The target was the MerR family transcriptional regulator from Clostridium baratii.

Target sequence: MDIKFTVGELAKLHNLSKQTLIFYDKIGLFKPKIIDSNNNYRYYTSEQLEVLDSILILKEIGIPLKEIKTFLEDRNIDSTLELMKKQKKELKKQELQLKLIIRRLTNKIETLENIKIVFILKKLKKNI

Starting minibinder sequence: GEEEEKEEELRRLLFELLFLLFFFFRSGRILFRAESEYREAGGEDGEERRLIEKYRRHIPIQRRKIRRVIRRIRRVIRR

Predicted complex (target, then binder):
Amino acid sequence: MDIKFTVGELAKLHNLSKQTLIFYDKIGLFKPKIIDSNNNYRYYTSEQLEVLDSILILKEIGIPLKEIKTFLEDRNIDSTLELMKKQKKELKKQELQLKLIIRRLTNKIETLENIKIVFILKKLKKNI
Amino acid sequence: GEEEEKEEELRRLLFELLFLLFFFFRSGRILFRAESEYREAGGEDGEERRLIEKYRRHIPIQRRKIRRVIRRIRRVIRR
Repeated sequence: MDIKFTVGELAKLHNLSKQTLIFYDKIGLFKPKIIDSNNNYRYYTSEQLEVLDSILILKEIGIPLKEIKTFLEDRNIDSTLELMKKQKKELKKQELQLKLIIRRLTNKIETLENIKIVFILKKLKKNI
Repeated sequence: GEEEEKEEELRRLLFELLFLLFFFFRSGRILFRAESEYREAGGEDGEERRLIEKYRRHIPIQRRKIRRVIRRIRRVIRR
């Protein structure tokens, strides 16, 4: 009667490896609710799909699995806001770091282009 | 007092609604992608068809949860 999914079925639907779901089970992040006594198969319920989606969304924005686990244990609007604000601040810090790296790379590219021009000019002078 | 409790209940219900809507839209995208991939592969894998149909059946359950939360929000507002 109840809708349930195997590890393989969930992995396929969410474009995950079975290894990822097995790892989530091992670390206590996402454990199957049903273990069939007849075949020992692990099943996840329809209700657990909401939990998996939450894990995958939070992972996508870069939140560490340990923090995701803590968040899932006491999920409310205040803890969600705190988590999102913290991650936004961390992502803005990373954005600044990337801007500095890009500027450094731009300067290197300009230097190499100038060196290339000097080699071209030396070639032209040699032929004259 | 009672006004603070009403506001706190509304905050919880609105948070629950927002979460259920995100889950509902994500489930729709997963279903659409799975159906598209099934058709692109020729539409002949019976095991994959049964998986897609099983996943589709959980969508109405999500929709009922959403409707239930909306009804509760309306009830609280009317108090």

All structures and binding changes described here were computed for each variant, and none was measured.

## Candidate 1: position 58

Predicted binding to the target, given p.His58Tyr, stayed about level. On the binder's second helix, His58 had rested against target Leu49, and tyrosine kept that contact while adding target Ser46. The larger ring appeared to fit without clear benefit, so the starting design remained the baseline.

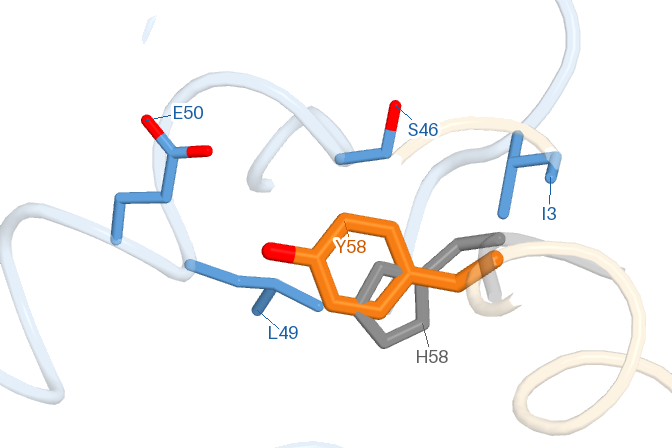
Binder mutation p.His58Tyr, with the old side chain in gray, the new one in orange, and target Ile3, Ser46, Leu49 and Glu50 in blue. The close-ups each come from a single predicted structure, whose polar contacts are dashed; a bond that most other predictions lack is treated as absent in the text.

## Candidate 2: positions 19, 51 and 55

Once p.Phe19Met + p.Leu51Phe + p.Tyr55Met were in the sequence, predicted affinity was far lower. In the baseline, Phe19 on the binder's first helix met target Glu50, Ser54 and Arg75, while Leu51 and Tyr55 on the second shared a hydrophobic patch at target Phe5 and Leu13. The variant could not be placed reliably on the target, and the loss could not be assigned to any one mutation.

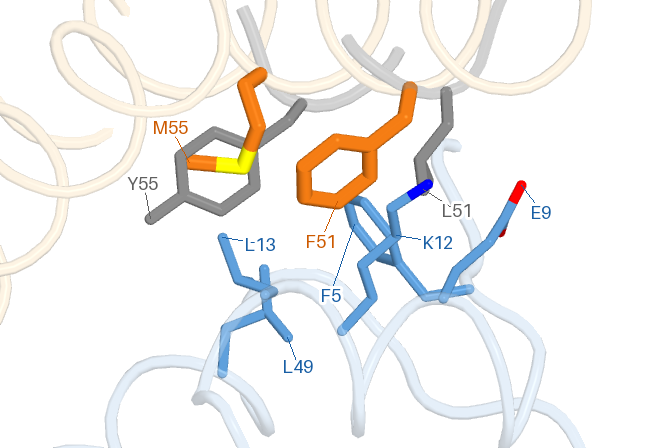
Mutations p.Leu51Phe + p.Tyr55Met beside target Phe5, Glu9, Lys12, Leu13 and Leu49.

## Candidate 3: position 51

Where p.Leu51Arg was made, modelled affinity fell. Arginine retained leucine's contacts with target Glu9, Lys12 and Leu13 but lost target Phe5, and it brought a positive charge close to target Lys12. Poorer hydrophobic packing and charge repulsion probably both contributed, and leucine was kept.

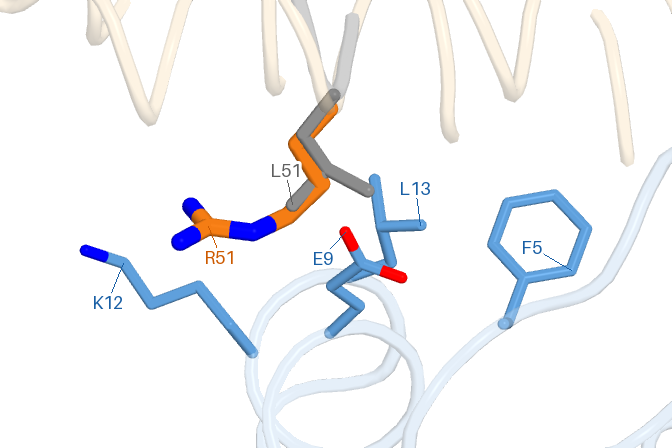
Mutation p.Leu51Arg with target Phe5, Glu9, Lys12 and Leu13.

## Candidate 4: positions 15, 19 and 30

In the p.Phe15Arg + p.Phe19Tyr + p.Ile30Val variant, predicted binding was much weaker than in the baseline. All three sites lay on the binder's first helix, where Phe15 had covered target Arg75, Asn76, Ile77 and Thr80, and Ile30 had touched target Leu13. Replacing an aromatic ring with a positive charge near target Arg75 may have been costly, but the mutations were not separated and no dependable complex emerged.

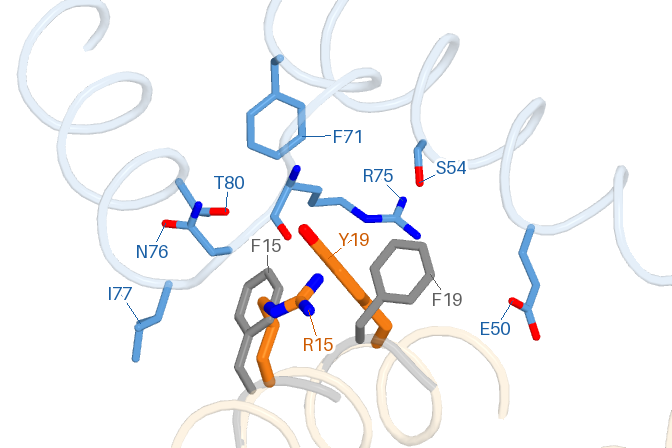
Mutations p.Phe15Arg + p.Phe19Tyr superimposed on the baseline pose, near target Glu50, Ser54, Phe71, Arg75 and Ile77.

## Candidate 5: positions 23, 54 and 55

Computed binding, given p.Phe23His + p.Lys54Arg + p.Tyr55Leu, dropped sharply. Binder Phe23 had lain against target Leu49, Glu50 and Asp53, and binder Tyr55 against target Phe5, Leu13 and Leu49. Binder Lys54 had formed a salt bridge with target Glu9 and a hydrogen bond to the backbone of target Lys4. The variant's placement was too uncertain to show which interactions failed, and the starting design stayed the baseline.

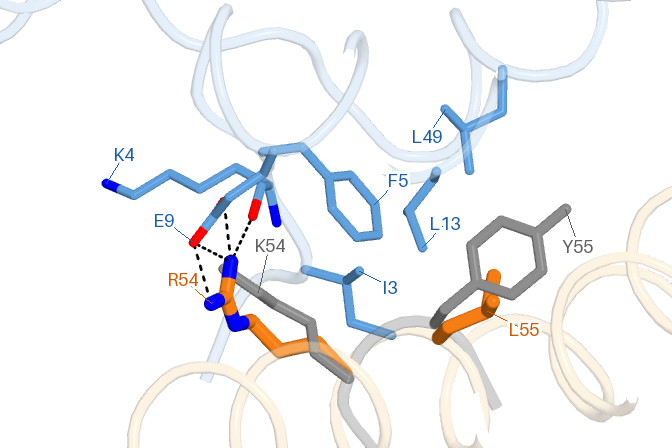
Mutations p.Lys54Arg + p.Tyr55Leu with target Ile3, Lys4, Phe5, Glu9, Leu13 and Leu49.

## Candidate 6: position 19

Once p.Phe19Trp was in the sequence, predicted affinity was far higher. Phenylalanine had contacted target Glu50, Ser54 and Arg75. Tryptophan gave up the glutamate, kept the other two and reached target Ile57, Leu58 and Phe71, suggesting that the larger indole filled a hydrophobic pocket beyond the phenyl ring's reach. Along the same helix, binder Phe23 gained target Ser54 and Ile57 while losing Leu49, and binder Arg26 gained target Leu56. This variant became the baseline.

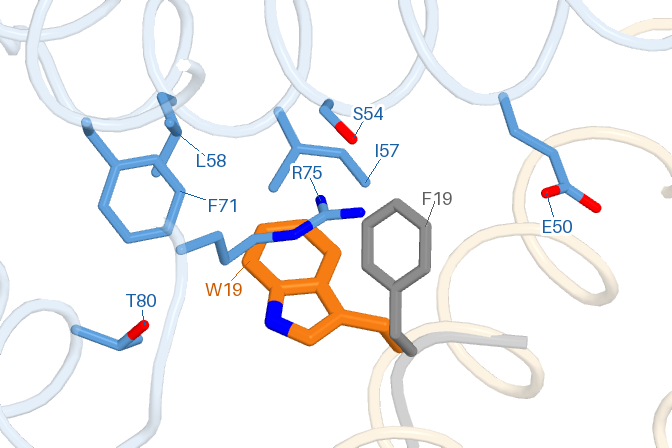
Mutation p.Phe19Trp among target Glu50, Ser54, Ile57, Leu58, Phe71, Arg75 and Thr80.

## Candidate 7: position 55

Where p.Tyr55Gln was made, expected affinity fell steeply. The binder's tyrosine had spanned target Phe5, Leu13 and Leu49, whereas glutamine touched only Leu13. A smaller, polar amide was presumably a poor substitute for a broad ring over these nonpolar side chains. The mutation was discarded.

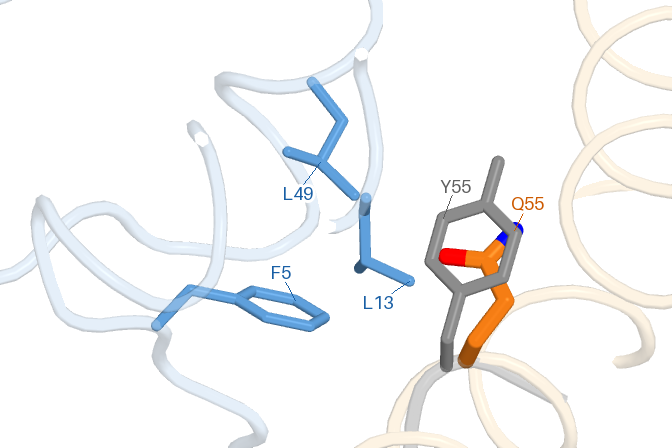
Mutation p.Tyr55Gln facing target Phe5, Leu13 and Leu49.

## Candidate 8: position 51

In the p.Leu51Trp variant, modelled binding was far weaker than in the baseline. Tryptophan kept target Glu9 and Leu13 and added Lys12 but, like arginine earlier, lost target Phe5. The salt bridge from binder Arg26 to target Glu60 also disappeared. This site seemed to suit the compact shape of leucine, which was retained.

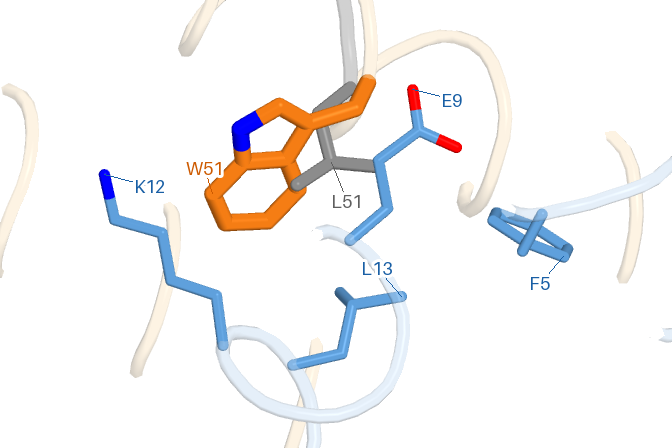
Mutation p.Leu51Trp beside target Phe5, Glu9, Lys12 and Leu13.

## Candidate 9: position 30

Predicted binding, given p.Ile30Leu, dropped. The side chain's contact moved from target Leu13 to His14, and binder Phe23 lost target Ser54 and Ile57. Because the two residues are isomers, shape was the likely cause, with branching close to the backbone perhaps better suited to target Leu13. The baseline was unchanged.

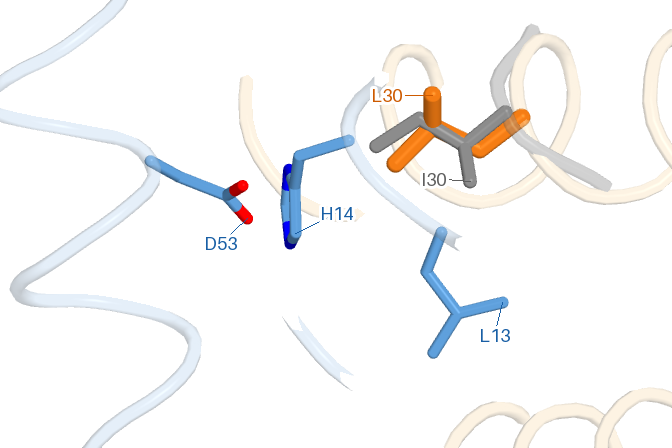
Mutation p.Ile30Leu with target Leu13, His14 and Asp53.

## Candidate 10: position 57

Once p.Arg57Ile was in the sequence, computed affinity was essentially unchanged. Arg57, on the binder's second helix, had leaned on target Ile3, and isoleucine touched both Ile3 and Met1. Neither the charge nor the extra packing at the target's amino terminus appeared to matter much, and the mutation was not carried forward.

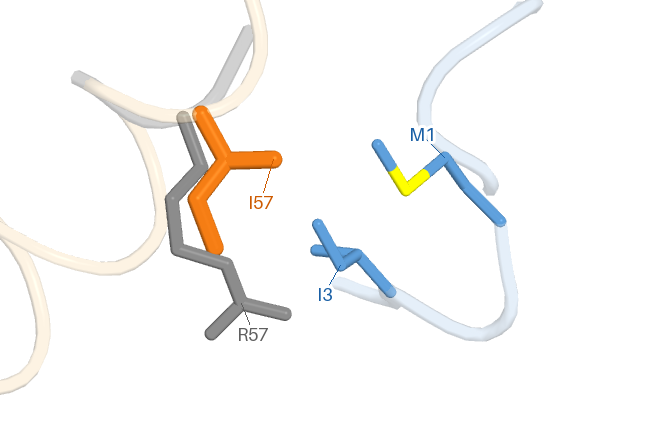
Mutation p.Arg57Ile next to target Met1 and Ile3.

## Candidate 11: position 19

Where p.Trp19Ile was made, predicted affinity declined. Tryptophan had engaged target Ser54, Ile57, Leu58, Phe71 and Arg75, but isoleucine made no consistent contact. Binder Arg26 also lost target Leu56 and Glu60. Hydrophobicity alone seemed insufficient without the length to enter the pocket, and tryptophan stayed.

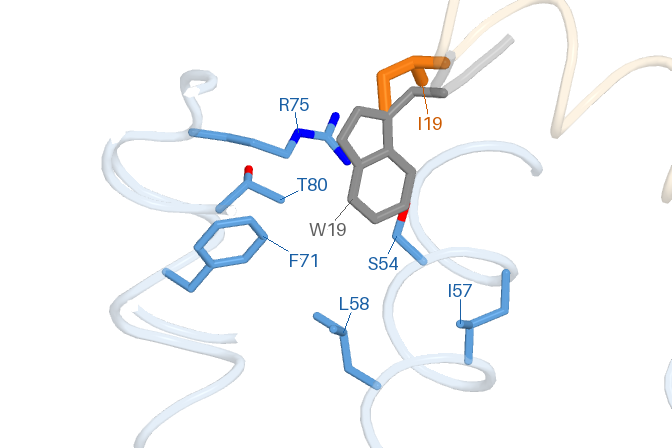
Mutation p.Trp19Ile among target Ser54, Ile57, Leu58, Phe71, Arg75 and Thr80.

## Candidate 12: positions 26, 55 and 57

In the p.Arg26His + p.Tyr55Gln + p.Arg57Ile variant, expected binding was much weaker than in the baseline, and no trustworthy bound arrangement was found. Binder Arg26 had formed salt bridges with target Asp53 and Glu60, which a shorter, mostly neutral histidine would be unlikely to sustain. However, p.Tyr55Gln had been very damaging alone, so the cost at position 26 remained unknown. None of the three was kept.

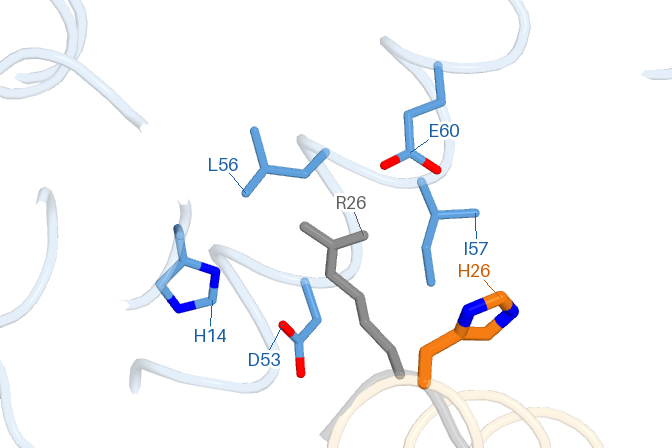
Mutation p.Arg26His superimposed on the baseline pose, with target His14, Asp53, Leu56, Ile57 and Glu60.

## Candidate 13: position 41

Modelled binding, given p.Ala41Gly, stayed about level. Neither residue made lasting contact with the target from this site on the binder's first helix. Binder Phe23 lost target Ser54 and Ile57 without evident penalty, which suggested that those contacts contributed little. Alanine remained in the baseline.

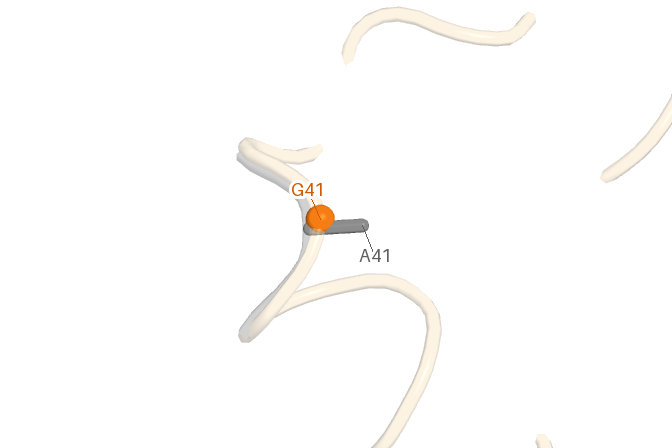
Mutation p.Ala41Gly, with no target residue near enough to be drawn.

## Candidate 14: position 61

Once p.Ile61Leu was in the sequence, predicted affinity was much the same. From the binder's second helix, both isomers only grazed target Ile3 and Ser46, so their difference in shape probably had little to act on. The mutation was not adopted.

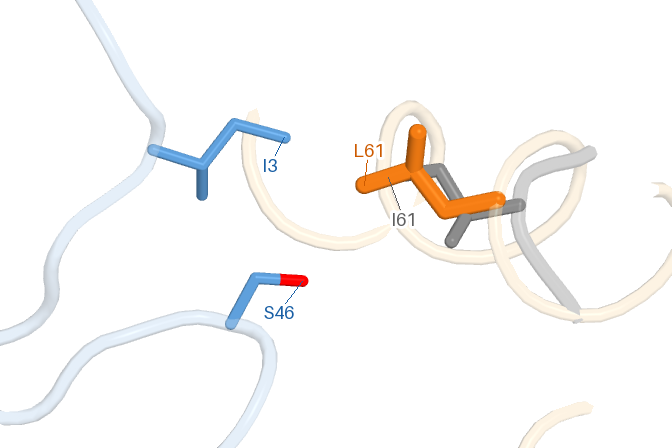
Mutation p.Ile61Leu near target Ile3 and Ser46.

## Candidate 15: position 30

Where p.Ile30Val was made, computed affinity was roughly preserved. Valine, which shares isoleucine's branching at the beta carbon, kept the contact with target Leu13 that leucine had lost. Binder Arg26 gained a hydrogen bond to target His14 and lost its salt bridge with target Glu60. The baseline stayed as it was.

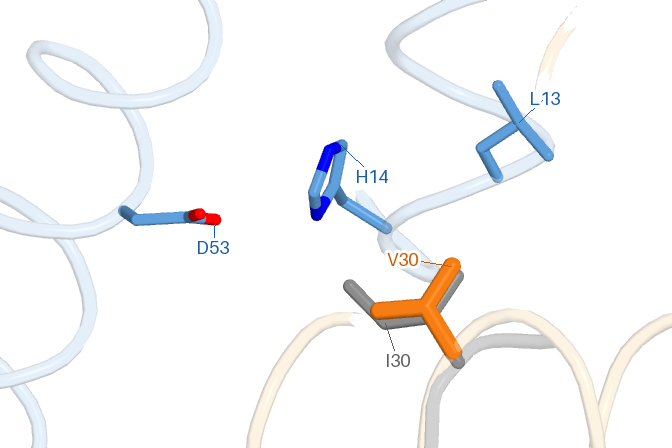
Mutation p.Ile30Val with target Leu13, His14 and Asp53.

## Candidate 16: positions 23, 30 and 58

In the p.Phe23Ile + p.Ile30Val + p.His58Tyr variant, predicted binding was stronger than in the baseline. Binder Ile23 kept target Glu50 and Asp53 but released Ser54 and Ile57, while binder Val30 touched target His14 as well as Leu13. Binder Tyr58 stayed against target Leu49 and replaced histidine's hydrogen bond to target Ser46 with bonds to target Asp53 and the Glu50 backbone. Binder Trp19 gained a hydrogen bond to target Ser54 and contact with target Met84.

A smaller residue at position 23 may have made room for the tyrosine and tryptophan to settle. The other two mutations had each been neutral alone, but p.Phe23Ile was never isolated, so the gain could be credited only to the combination. All three entered the new baseline alongside p.Phe19Trp.

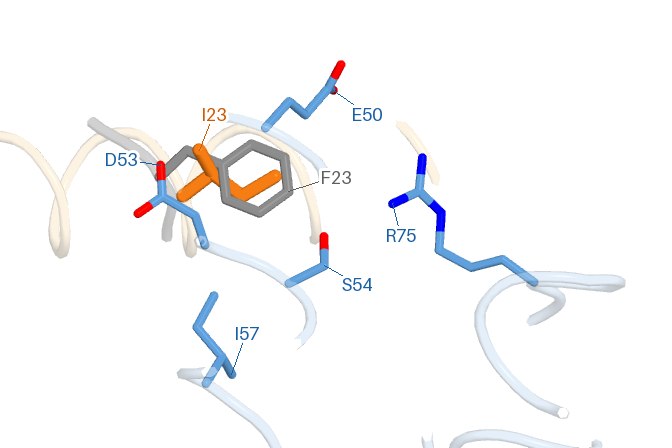
Mutation p.Phe23Ile beside target Glu50, Asp53, Ser54, Ile57 and Arg75.

## Candidate 17: positions 20, 22 and 29

Expected binding, given p.Leu20Phe + p.Phe22Lys + p.Arg29Ile, dropped. The original residues, all on the binder's first helix, had only brushed target Glu50, Ile57 and Glu60, respectively. Binder Phe20 and Lys22 made fuller contact with their partners, while binder Ile29 had no stable one. These contacts did not readily explain the decline, and the variant was set aside.

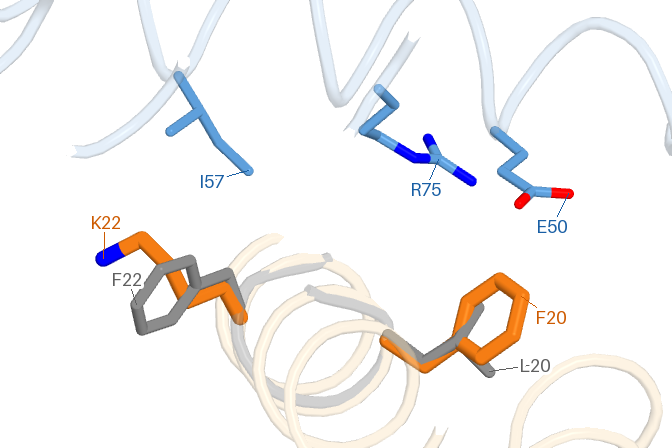
Mutations p.Leu20Phe + p.Phe22Lys with target Glu50, Ile57 and Arg75.

## Candidate 18: position 55

Once p.Tyr55Gln was in the updated baseline, predicted affinity was lower. Glutamine again held only target Leu13, losing Phe5 and Leu49, and binder Trp19 parted from target Arg75. The penalty was smaller than before, but the patch still appeared to need the ring, and tyrosine was retained.

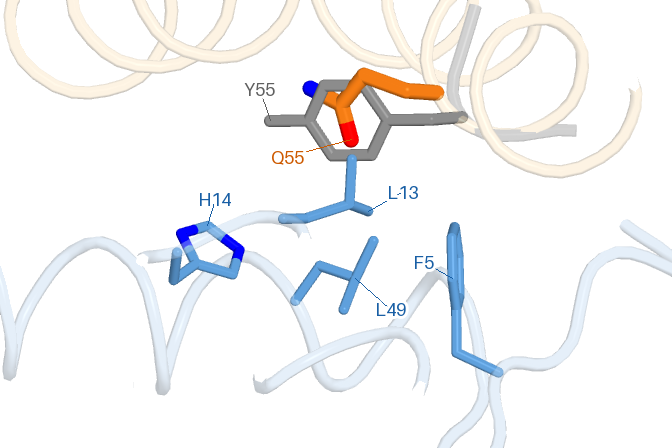
Mutation p.Tyr55Gln facing target Phe5, Leu13, His14 and Leu49.

## Candidate 19: positions 19, 29 and 48

Where p.Trp19Phe + p.Arg29Leu + p.Glu48Arg were made, modelled affinity fell sharply. Binder Phe19 still touched target Ser54, Phe71 and Arg75 but lost Ile57, Leu58, Met84 and the hydrogen bond to Ser54. Binder Leu29 and Arg48 made no persistent contact, whereas binder Glu48 had rested against target Lys12. Removing the indole was a plausible main cause, given candidates 6 and 11, although the other mutations may have contributed. The baseline was kept.

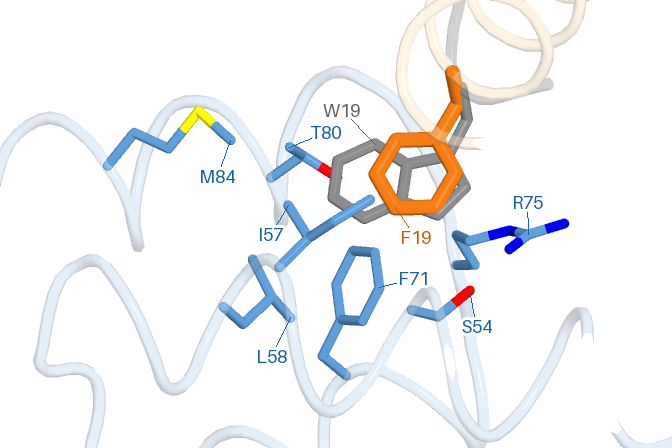
Mutation p.Trp19Phe among target Ser54, Ile57, Leu58, Phe71, Arg75, Thr80 and Met84.

## Final design and target preferences

The best design was candidate 16, which carried p.Phe19Trp + p.Phe23Ile + p.Ile30Val + p.His58Tyr. Its interface was modelled with confidence, and its predicted binding was far stronger than that of the starting design.

Final sequence: GEEEEKEEELRRLLFELLWLLFIFFRSGRVLFRAESEYREAGGEDGEERRLIEKYRRYIPIQRRKIRRVIRRIRRVIRR

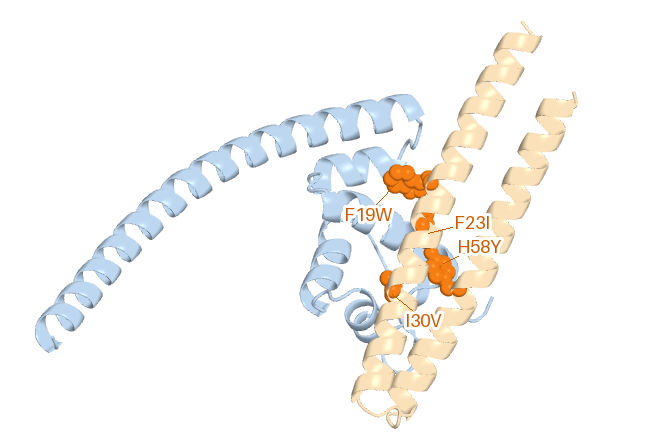
The whole final complex, with the target in pale blue, the binder in pale orange and the side chains that differ from the start as orange spheres.

The predictions favored a binder anchored at two hydrophobic sites. One, formed by target Ile57, Leu58, Phe71 and Met84, was best served by tryptophan at binder position 19, which could also hydrogen-bond to target Ser54. The other, formed by target Phe5, Leu13 and Leu49, favored a compact leucine at binder position 51 and an aromatic tyrosine at 55. Every single mutation at those two positions lost target Phe5 and lowered predicted affinity.

Around these anchors, the predictions favored a beta-branched residue at binder position 30, with Ile23, Val30 and Tyr58 beneficial as a set. Binder Phe15 covered the surface near target Ile77, and binder Arg11, Arg26, Lys54 and Lys65 paired with acidic target residues, although none of these five was tested alone. Single mutations at binder positions 41, 57 and 61 made little difference. The changes to avoid, according to the predictions, were a smaller side chain at binder position 19, leucine at 30, positive charge or a bulky ring at 51, and loss of the ring at 55.